The starting design was a 63-residue minibinder against 3-oxoacyl-[acyl-carrier protein] reductase from Cyanophyceae. The structures and outcomes here all came from computation, and real binding may differ.

Target sequence: MKILENKVALVTGGTSGIGKTTAIAFSNAGSKVVLSGRREQEGEETADLIRRSGGESLFVRSDVSSEAEVKALIEKTVEQYGRLDCAFNAGIEPPLKPLHEQSVEDFDKLMAINVRGVFLCMKYEIQQMLTQGGGVIVNNSSMGGLIAFPGNSPYHASKHAVMGLTRSAALDYAKQNVRINAVNPGMIDTDMMDRLAHGNPEQITASNEASSSTIRSS

Starting binder sequence: MLSEKEKQARENAIAYILEVFSGKRFKSVDDLKPFKGISVLNYQPDPDDPDEIIPYEVEVPFD

Computed backbone of the complex, before any changes:
Amino acid sequence: MKILENKVALVTGGTSGIGKTTAIAFSNAGSKVVLSGRREQEGEETADLIRRSGGESLFVRSDVSSEAEVKALIEKTVEQYGRLDCAFNAGIEPPLKPLHEQSVEDFDKLMAINVRGVFLCMKYEIQQMLTQGGGVIVNNSSMGGLIAFPGNSPYHASKHAVMGLTRSAALDYAKQNVRINAVNPGMIDTDMMDRLAHGNPEQITASNEASSSTIRSS
Amino acid sequence: MLSEKEKQARENAIAYILEVFSGKRFKSVDDLKPFKGISVLNYQPDPDDPDEIIPYEVEVPFD
Repeated sequence: MKILENKVALVTGGTSGIGKTTAIAFSNAGSKVVLSGRREQEGEETADLIRRSGGESLFVRSDVSSEAEVKALIEKTVEQYGRLDCAFNAGIEPPLKPLHEQSVEDFDKLMAINVRGVFLCMKYEIQQMLTQGGGVIVNNSSMGGLIAFPGNSPYHASKHAVMGLTRSAALDYAKQNVRINAVNPGMIDTDMMDRLAHGNPEQITASNEASSSTIRSS
Repeated sequence: MLSEKEKQARENAIAYILEVFSGKRFKSVDDLKPFKGISVLNYQPDPDDPDEIIPYEVEVPFD
């Protein structure tokens, strides 16, 4: 039996990038896949690819910054496949731009998608999972959610907020069998860490060691 | 166009997500080290004490 056989998985931000490849991987692992995004053609193409490979998939056009649309997305997922077991929530990464050149409009759009959107998805995913006795959520994060890189500070701020939502909600819902994690599928290598530490590999190594920790909670 | 390391990191992130979705509980933070090129916030019940929650927050660089 495939490792996600009989599971229903939702991928928000599933029309491109990691969301698209994750949706396909979930289907290959045996799950029924609902994917959402604002770009209908790309979303339907991904759902069709899954179906042609023998999987079950539904694309739902949705803007995660809209509470009504996120609520409807969860409702449609349950209407189509009867439950929601697993959710992967992705956002956007805007082009690099110096902070003093960032427009308020671009800042607000980024926060509405990456922060409010993840909050709204988690809200309605958790509501559904609690009626089922549990579920699993993984949020897409970034190295910019843990440390900083030059250029794109609003994006890094949005990913710090996602980390905050994830950490707090993970503790809030653990005893109710809703597991909430985050992953950064972005590359972590010495070149990236060198640029962060202005070319000092020892600073990058120390930062990596300081970030690796086990924290017990009860 | 993704570089070879970026493709590997994406694959490792997806592998991690699949393990978590399947219900995997890691025995220690060292069990997360195979997922090269990613970072995770991993919250799970303690495999030795299901009443405790263990946060494994880790960054796993390429070798």

The binder's first helix lay across a largely hydrophobic target surface that included Phe26, Phe88 and Val183. Its first strand paired with the target backbone at Ala182 and Asn184, while its second strand and tail reached target Arg167, Met143 and Ile188.

## Candidate 1

The edits p.Asn42Leu and p.Val58Ile fell in the binder's first and second strands. Asn42 had hydrogen-bonded to target Arg179 and Asn181, and Val58 had grazed target Ser211. In silico, the candidate underperformed the starting design by a wide margin. Leu42 only brushed the old partners, and Ile58 found no lasting contact. Leucine's side chain cannot hydrogen-bond, a plausible cause, though the edits were not separated.

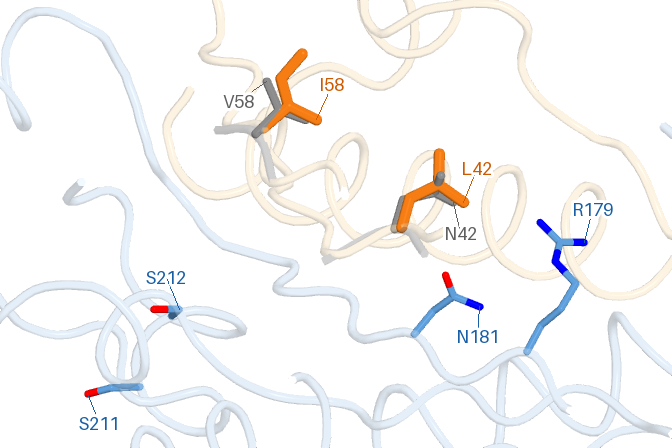
Binder edits p.Asn42Leu and p.Val58Ile near target Arg179, Asn181, Ser211 and Ser212, with old side chains gray, new ones orange and target residues blue. These views use one predicted model apiece and draw its polar contacts as dashes; the discussion ignores those that don't recur across predictions.

## Candidate 2

This candidate combined p.Phe21Lys in the first helix with p.Val40Phe in the first strand. Phe21 had filled a pocket of target Leu4, Phe26, Cys86, Ala87, Phe88, Val136 and Val138, and Val40 had rested against target Val183. The pair heavily underperformed the starting design in silico, and no reliable placement emerged. Burying a charge in an oily pocket or crowding the strand with a ring could each have been responsible.

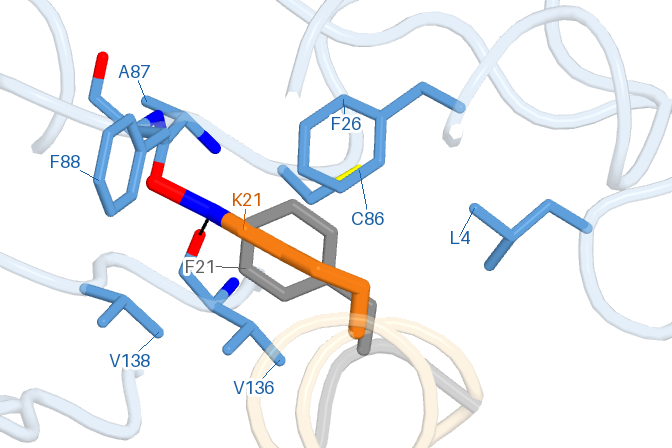
Binder edit p.Phe21Lys with target Leu4, Phe26, Phe88 and neighboring pocket residues.

## Candidate 3

In the binder's tail, p.Pro61Tyr replaced a proline that leaned on target Ile188. The result greatly underperformed the starting design in silico. Tyr61 made no persistent contact, and the binder shifted, separating its Val20 from target Arg179 and its Val40 from target Val183. Proline's compact, rigid ring may have helped position the tail.

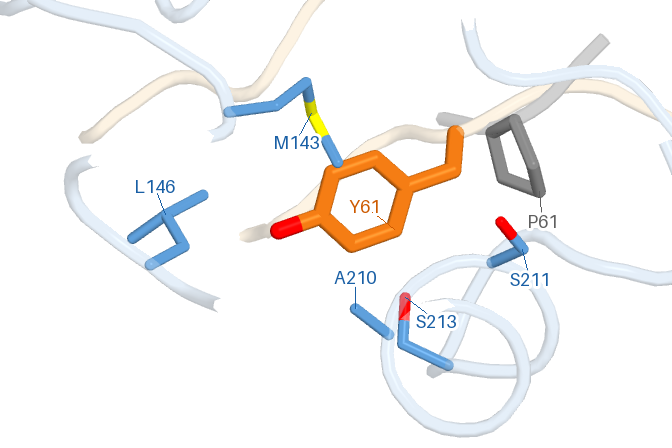
Binder edit p.Pro61Tyr near target Met143, Leu146 and Ser211, with the old binder overlaid on the new pose.

## Candidate 4

The second-strand edit p.Glu59Val removed a glutamate lying against target Met143, Leu146 and Ser211. It outperformed the starting design in silico and became the running best. Val59 contacted target Ile188 and Met193 instead. A small hydrophobic side chain that favors strands probably suited these nonpolar surroundings better than a carboxylate without a salt bridge.

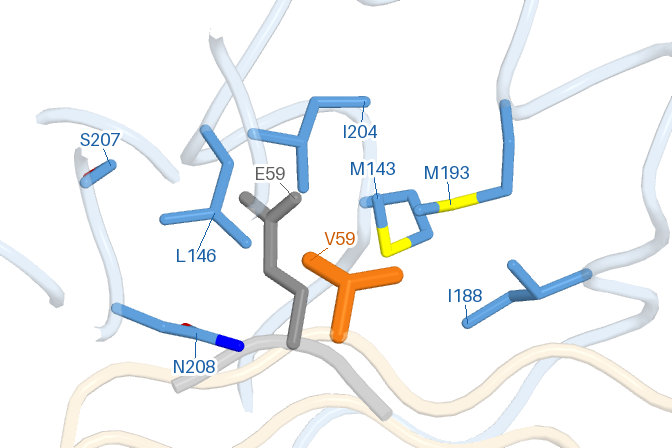
Binder edit p.Glu59Val among target Met143, Leu146, Ile188 and Met193.

## Candidate 5

On the same strand, p.Glu57Gln neutralized a residue that formed a salt bridge with target Arg167 and touched target Ser211. This candidate underperformed the running best in silico. Gln57 hydrogen-bonded to target Arg167 and Asn184 and met Leu146, but these neutral contacts apparently did not make up for the charge pair.

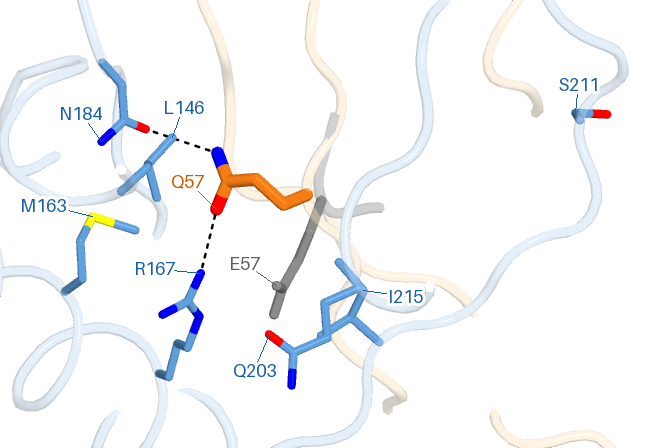
Binder edit p.Glu57Gln beside target Leu146, Arg167 and Asn184.

## Candidate 6

The edits p.Glu6Ile and p.Ala13Ile both lay in the first helix, where Glu6 had touched target Met187 and Ala13 target Pro185. Together they underperformed the running best in silico. Ile13 reached target Val183 as well as Pro185, but Ile6 had no stable partner, and the binder moved. Losing the Met187 contact may have mattered, though neither edit could be blamed alone.

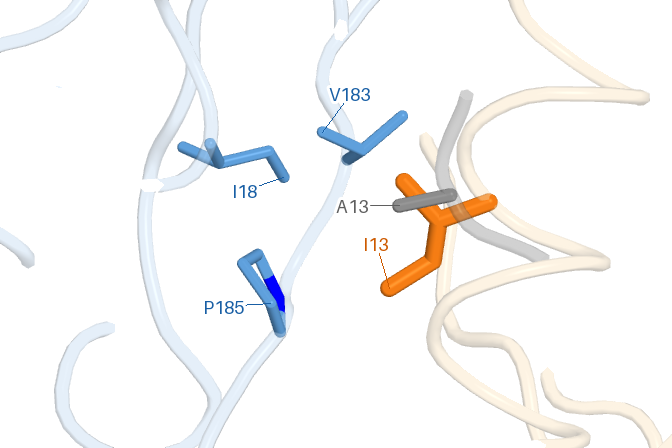
Binder edit p.Ala13Ile with target Ile18, Val183 and Pro185.

## Candidate 7

Near the end of the first helix, p.Ser22Asn changed a residue resting against target Ile3. In silico it roughly matched the running best, which was retained. Asn22 kept the same contact, suggesting that either small polar side chain could serve at this edge.

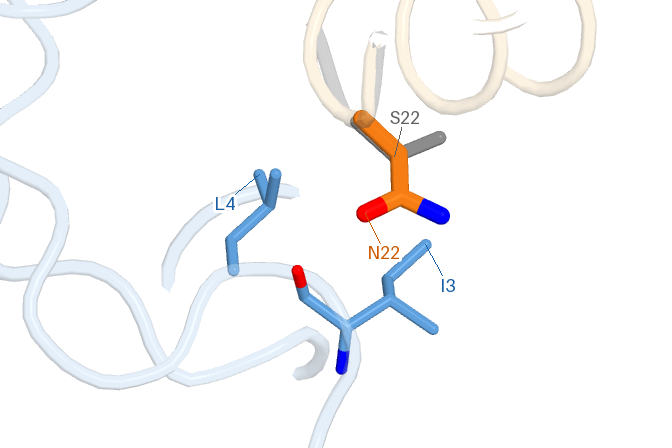
Binder edit p.Ser22Asn next to target Ile3 and Leu4.

## Candidate 8

Here p.Ala13Ile was paired with p.Phe21Met. Binder Ala13 had touched target Pro185, and binder Phe21 had occupied the pocket around target Phe26 and Phe88. The combination outperformed the running best in silico, and both edits were carried forward. Ile13 again added target Val183, while Met21 preserved the phenylalanine's pocket contacts. Fuller packing at position 13 and a flexible hydrophobic chain at 21 may have helped. Neither was tested alone, and Ile13 had also appeared in the underperforming candidate 6.

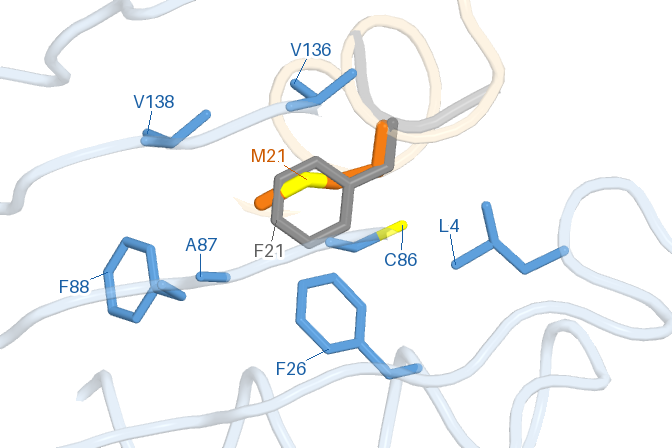
Binder edit p.Phe21Met amid target Leu4, Phe26, Phe88, Val136 and Val138.

## Candidate 9

The first helix next received p.Ile14Ser and p.Ser22Ile. Ile14 had nestled against target Thr21 and Thr22, and Ser22 against target Ile3. The candidate underperformed the running best severely in silico. Ile22 still met target Ile3, but Ser14 only skimmed the threonines, and the binder slid, taking its Met21 away from target Leu4. Lost bulk at position 14 was a likely cause, although Ile22 may have contributed.

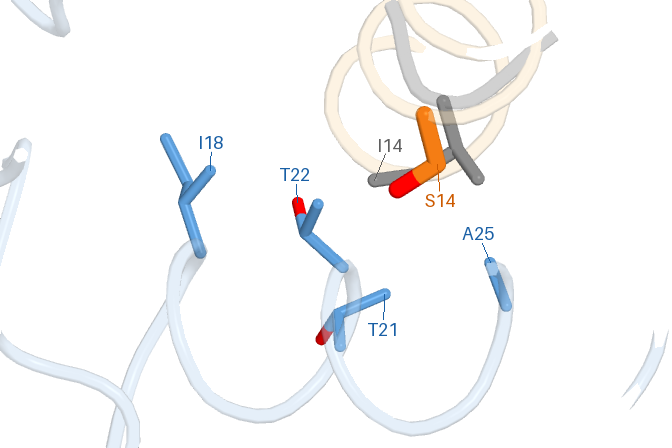
Binder edit p.Ile14Ser facing target Ile18, Thr21, Thr22 and Ala25.

## Candidate 10

The edit p.Glu57Arg reversed the charge of the binder residue that formed a salt bridge with target Arg167 and a backbone hydrogen bond with target Ser207. In silico, it underperformed the running best. Arg57 put a positive charge close to Arg167, probably turning attraction into repulsion. Binder Asn42 and Tyr43 also lost their hydrogen bonds to target Arg179.

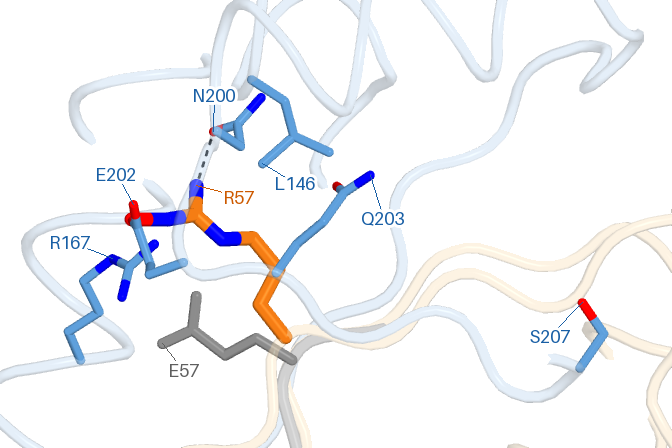
Binder edit p.Glu57Arg near target Leu146, Arg167 and Ser207.

## Candidate 11

With p.Glu57Ala, the same partner of target Arg167 and Ser207 was trimmed to a methyl group. It underperformed the running best in silico. The binder adopted a different pose, with Ala57 against target Leu146. Glutamine, arginine and alanine all gave up the salt bridge, pointing to the negative charge as the useful feature.

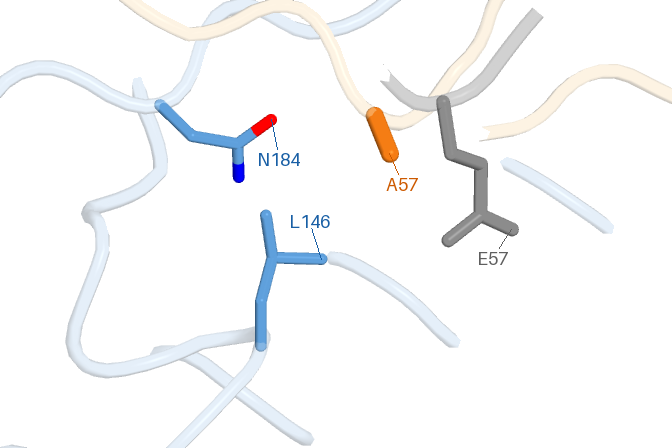
Binder edit p.Glu57Ala with target Leu146 and Asn184, the old binder superimposed on the new pose.

## Candidate 12

In the loop after the first helix, p.Lys24Asp replaced a residue whose backbone hydrogen-bonded to target Arg179. The change underperformed the running best in silico. Asp24 hardly met Arg179, which also lost its contacts with binder Val20, Asn42 and Tyr43. An acid near an arginine might look attractive, but the original bond came from the backbone, and aspartate may have disturbed the loop that presented it.

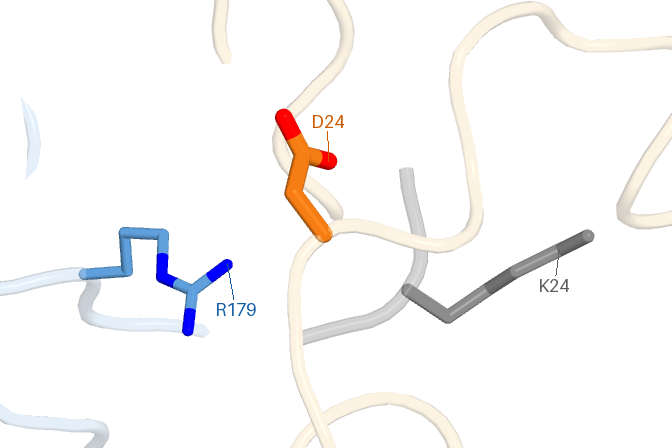
Binder edit p.Lys24Asp beside target Arg179.

## Candidate 13

The first-strand edit p.Ile38Phe enlarged a residue in only glancing contact with target Ile188. Against the running best, it underperformed in silico. Phe38 reached target Val183, but binder Ile17 and Val40 both lost touch with that residue. The ring seemed to displace existing packing instead of adding to it.

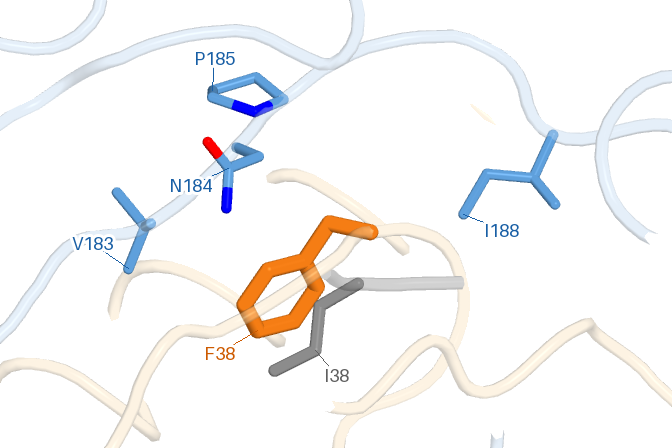
Binder edit p.Ile38Phe near target Val183, Asn184, Pro185 and Ile188.

## Candidate 14

Farther along the first strand, p.Pro45Ile replaced a proline with no consistent target contact. This candidate outperformed the running best in silico and took its place. Ile45 settled against target Ala174 and Lys175, and Lys175 also gained contact with binder Ile53 and a hydrogen bond to the backbone of binder Asp51. Isoleucine probably offered both a nonpolar surface for this target loop and a backbone better suited to a strand.

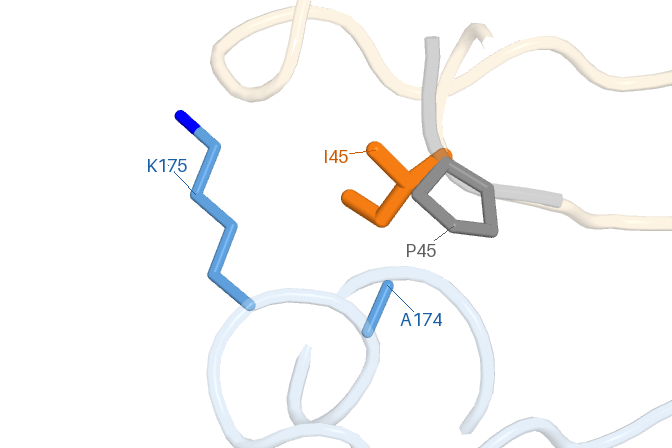
Binder edit p.Pro45Ile with target Ala174 and Lys175.

## Candidate 15

The edit p.Gly37Thr added a side chain where the first strand passed lightly over target Gly186 and Ile188. In silico, it underperformed the running best by a large margin. Thr37 only grazed Gly186, and the binder shifted, breaking the hydrogen bond from its Tyr16 to target Asn181. Glycine's small size or backbone freedom may have been needed here.

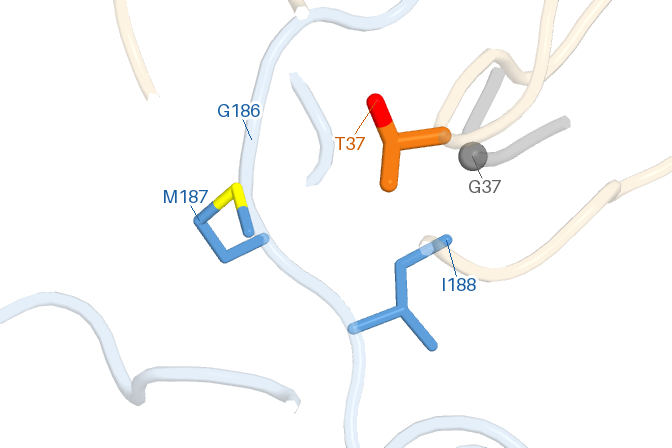
Binder edit p.Gly37Thr alongside target Gly186, Met187 and Ile188.

## Candidate 16

On its own, p.Asn42Met replaced the first-strand asparagine that hydrogen-bonded to target Arg179 and Asn181. It markedly underperformed the running best in silico. Met42 touched target Ile215 instead, the pose moved, and binder Tyr43 lost target Arg167 and Leu171. Together with the leucine in candidate 1, this suggested that a hydrophobic side chain could not stand in for those hydrogen bonds.

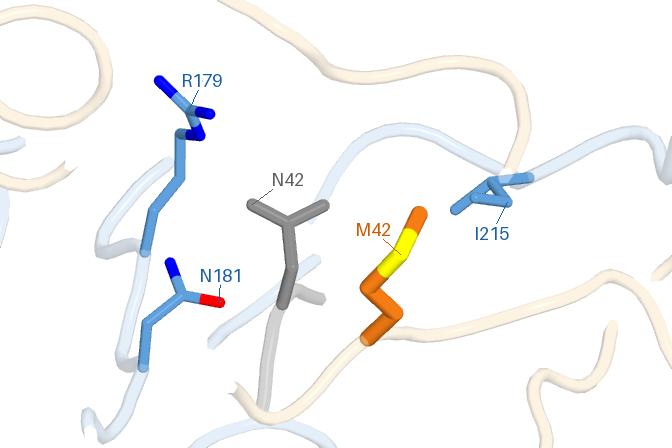
Binder edit p.Asn42Met with target Arg179, Asn181 and Ile215.

## Candidate 17

The edit p.Tyr43Arg changed a first-strand residue that lay against target Arg167, Ala170 and Leu171, its backbone hydrogen-bonded to target Arg179 and Asn181. The candidate greatly underperformed the running best in silico. Arg43 kept Ala170, Leu171 and Asn181 but lost both arginines. A neutral ring probably fitted this positively charged neighborhood better than another cation did.

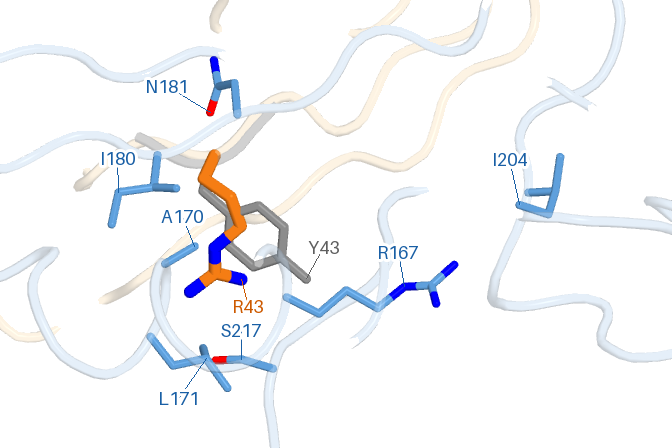
Binder edit p.Tyr43Arg among target Arg167, Ala170, Leu171 and Asn181.

## The final design

The overall best was candidate 14, carrying p.Ala13Ile, p.Phe21Met, p.Pro45Ile and p.Glu59Val. It far outperformed the starting design in silico, and its interface was predicted with confidence.

Final binder sequence: MLSEKEKQARENIIAYILEVMSGKRFKSVDDLKPFKGISVLNYQIDPDDPDEIIPYEVVVPFD

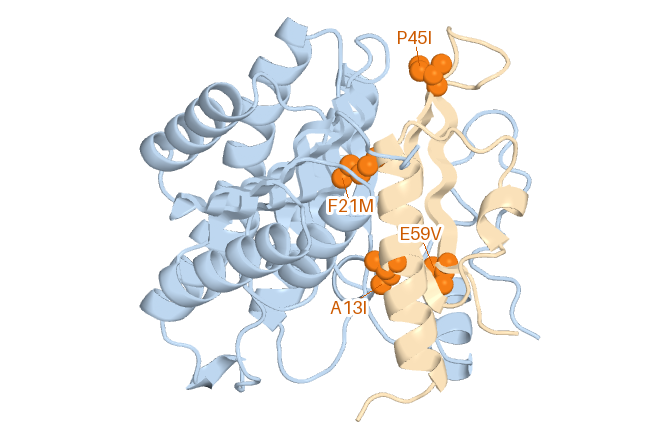
The final complex, with the target pale blue, the binder pale orange and side chains that differ from the start shown as orange spheres.

## What the target wanted

The predictions favored a hydrophobic helix face, with binder Ile13, Ile14, Ile17 and Met21 covering the target from Pro185 to the Phe26 and Phe88 pocket. Methionine and phenylalanine both fitted that pocket, although the evidence at positions 13, 14 and 21 came from paired edits. Nonpolar branched side chains were also favored at binder position 45, against target Ala174 and Lys175, and at 59, against target Ile188, Met193 and Leu196.

Beside this packing, the predictions favored specific polar contacts. Binder Ser39 and Leu41 paired with the target backbone, Asn42 hydrogen-bonded to target Arg179 and Asn181, and the neutral ring of Tyr43 and the negative charge of Glu57 both met target Arg167. Target Arg179 appeared especially sensitive, losing its contact with binder Val20 in many underperforming candidates.

The predictions disfavored hydrophobic replacements for binder Asn42, loss of the acid at 57, arginine at 43, aspartate at 24, and added bulk at 37, 38 or 61. Lysine in the hydrophobic pocket and serine at binder position 14 also looked best avoided, though neither was tested alone.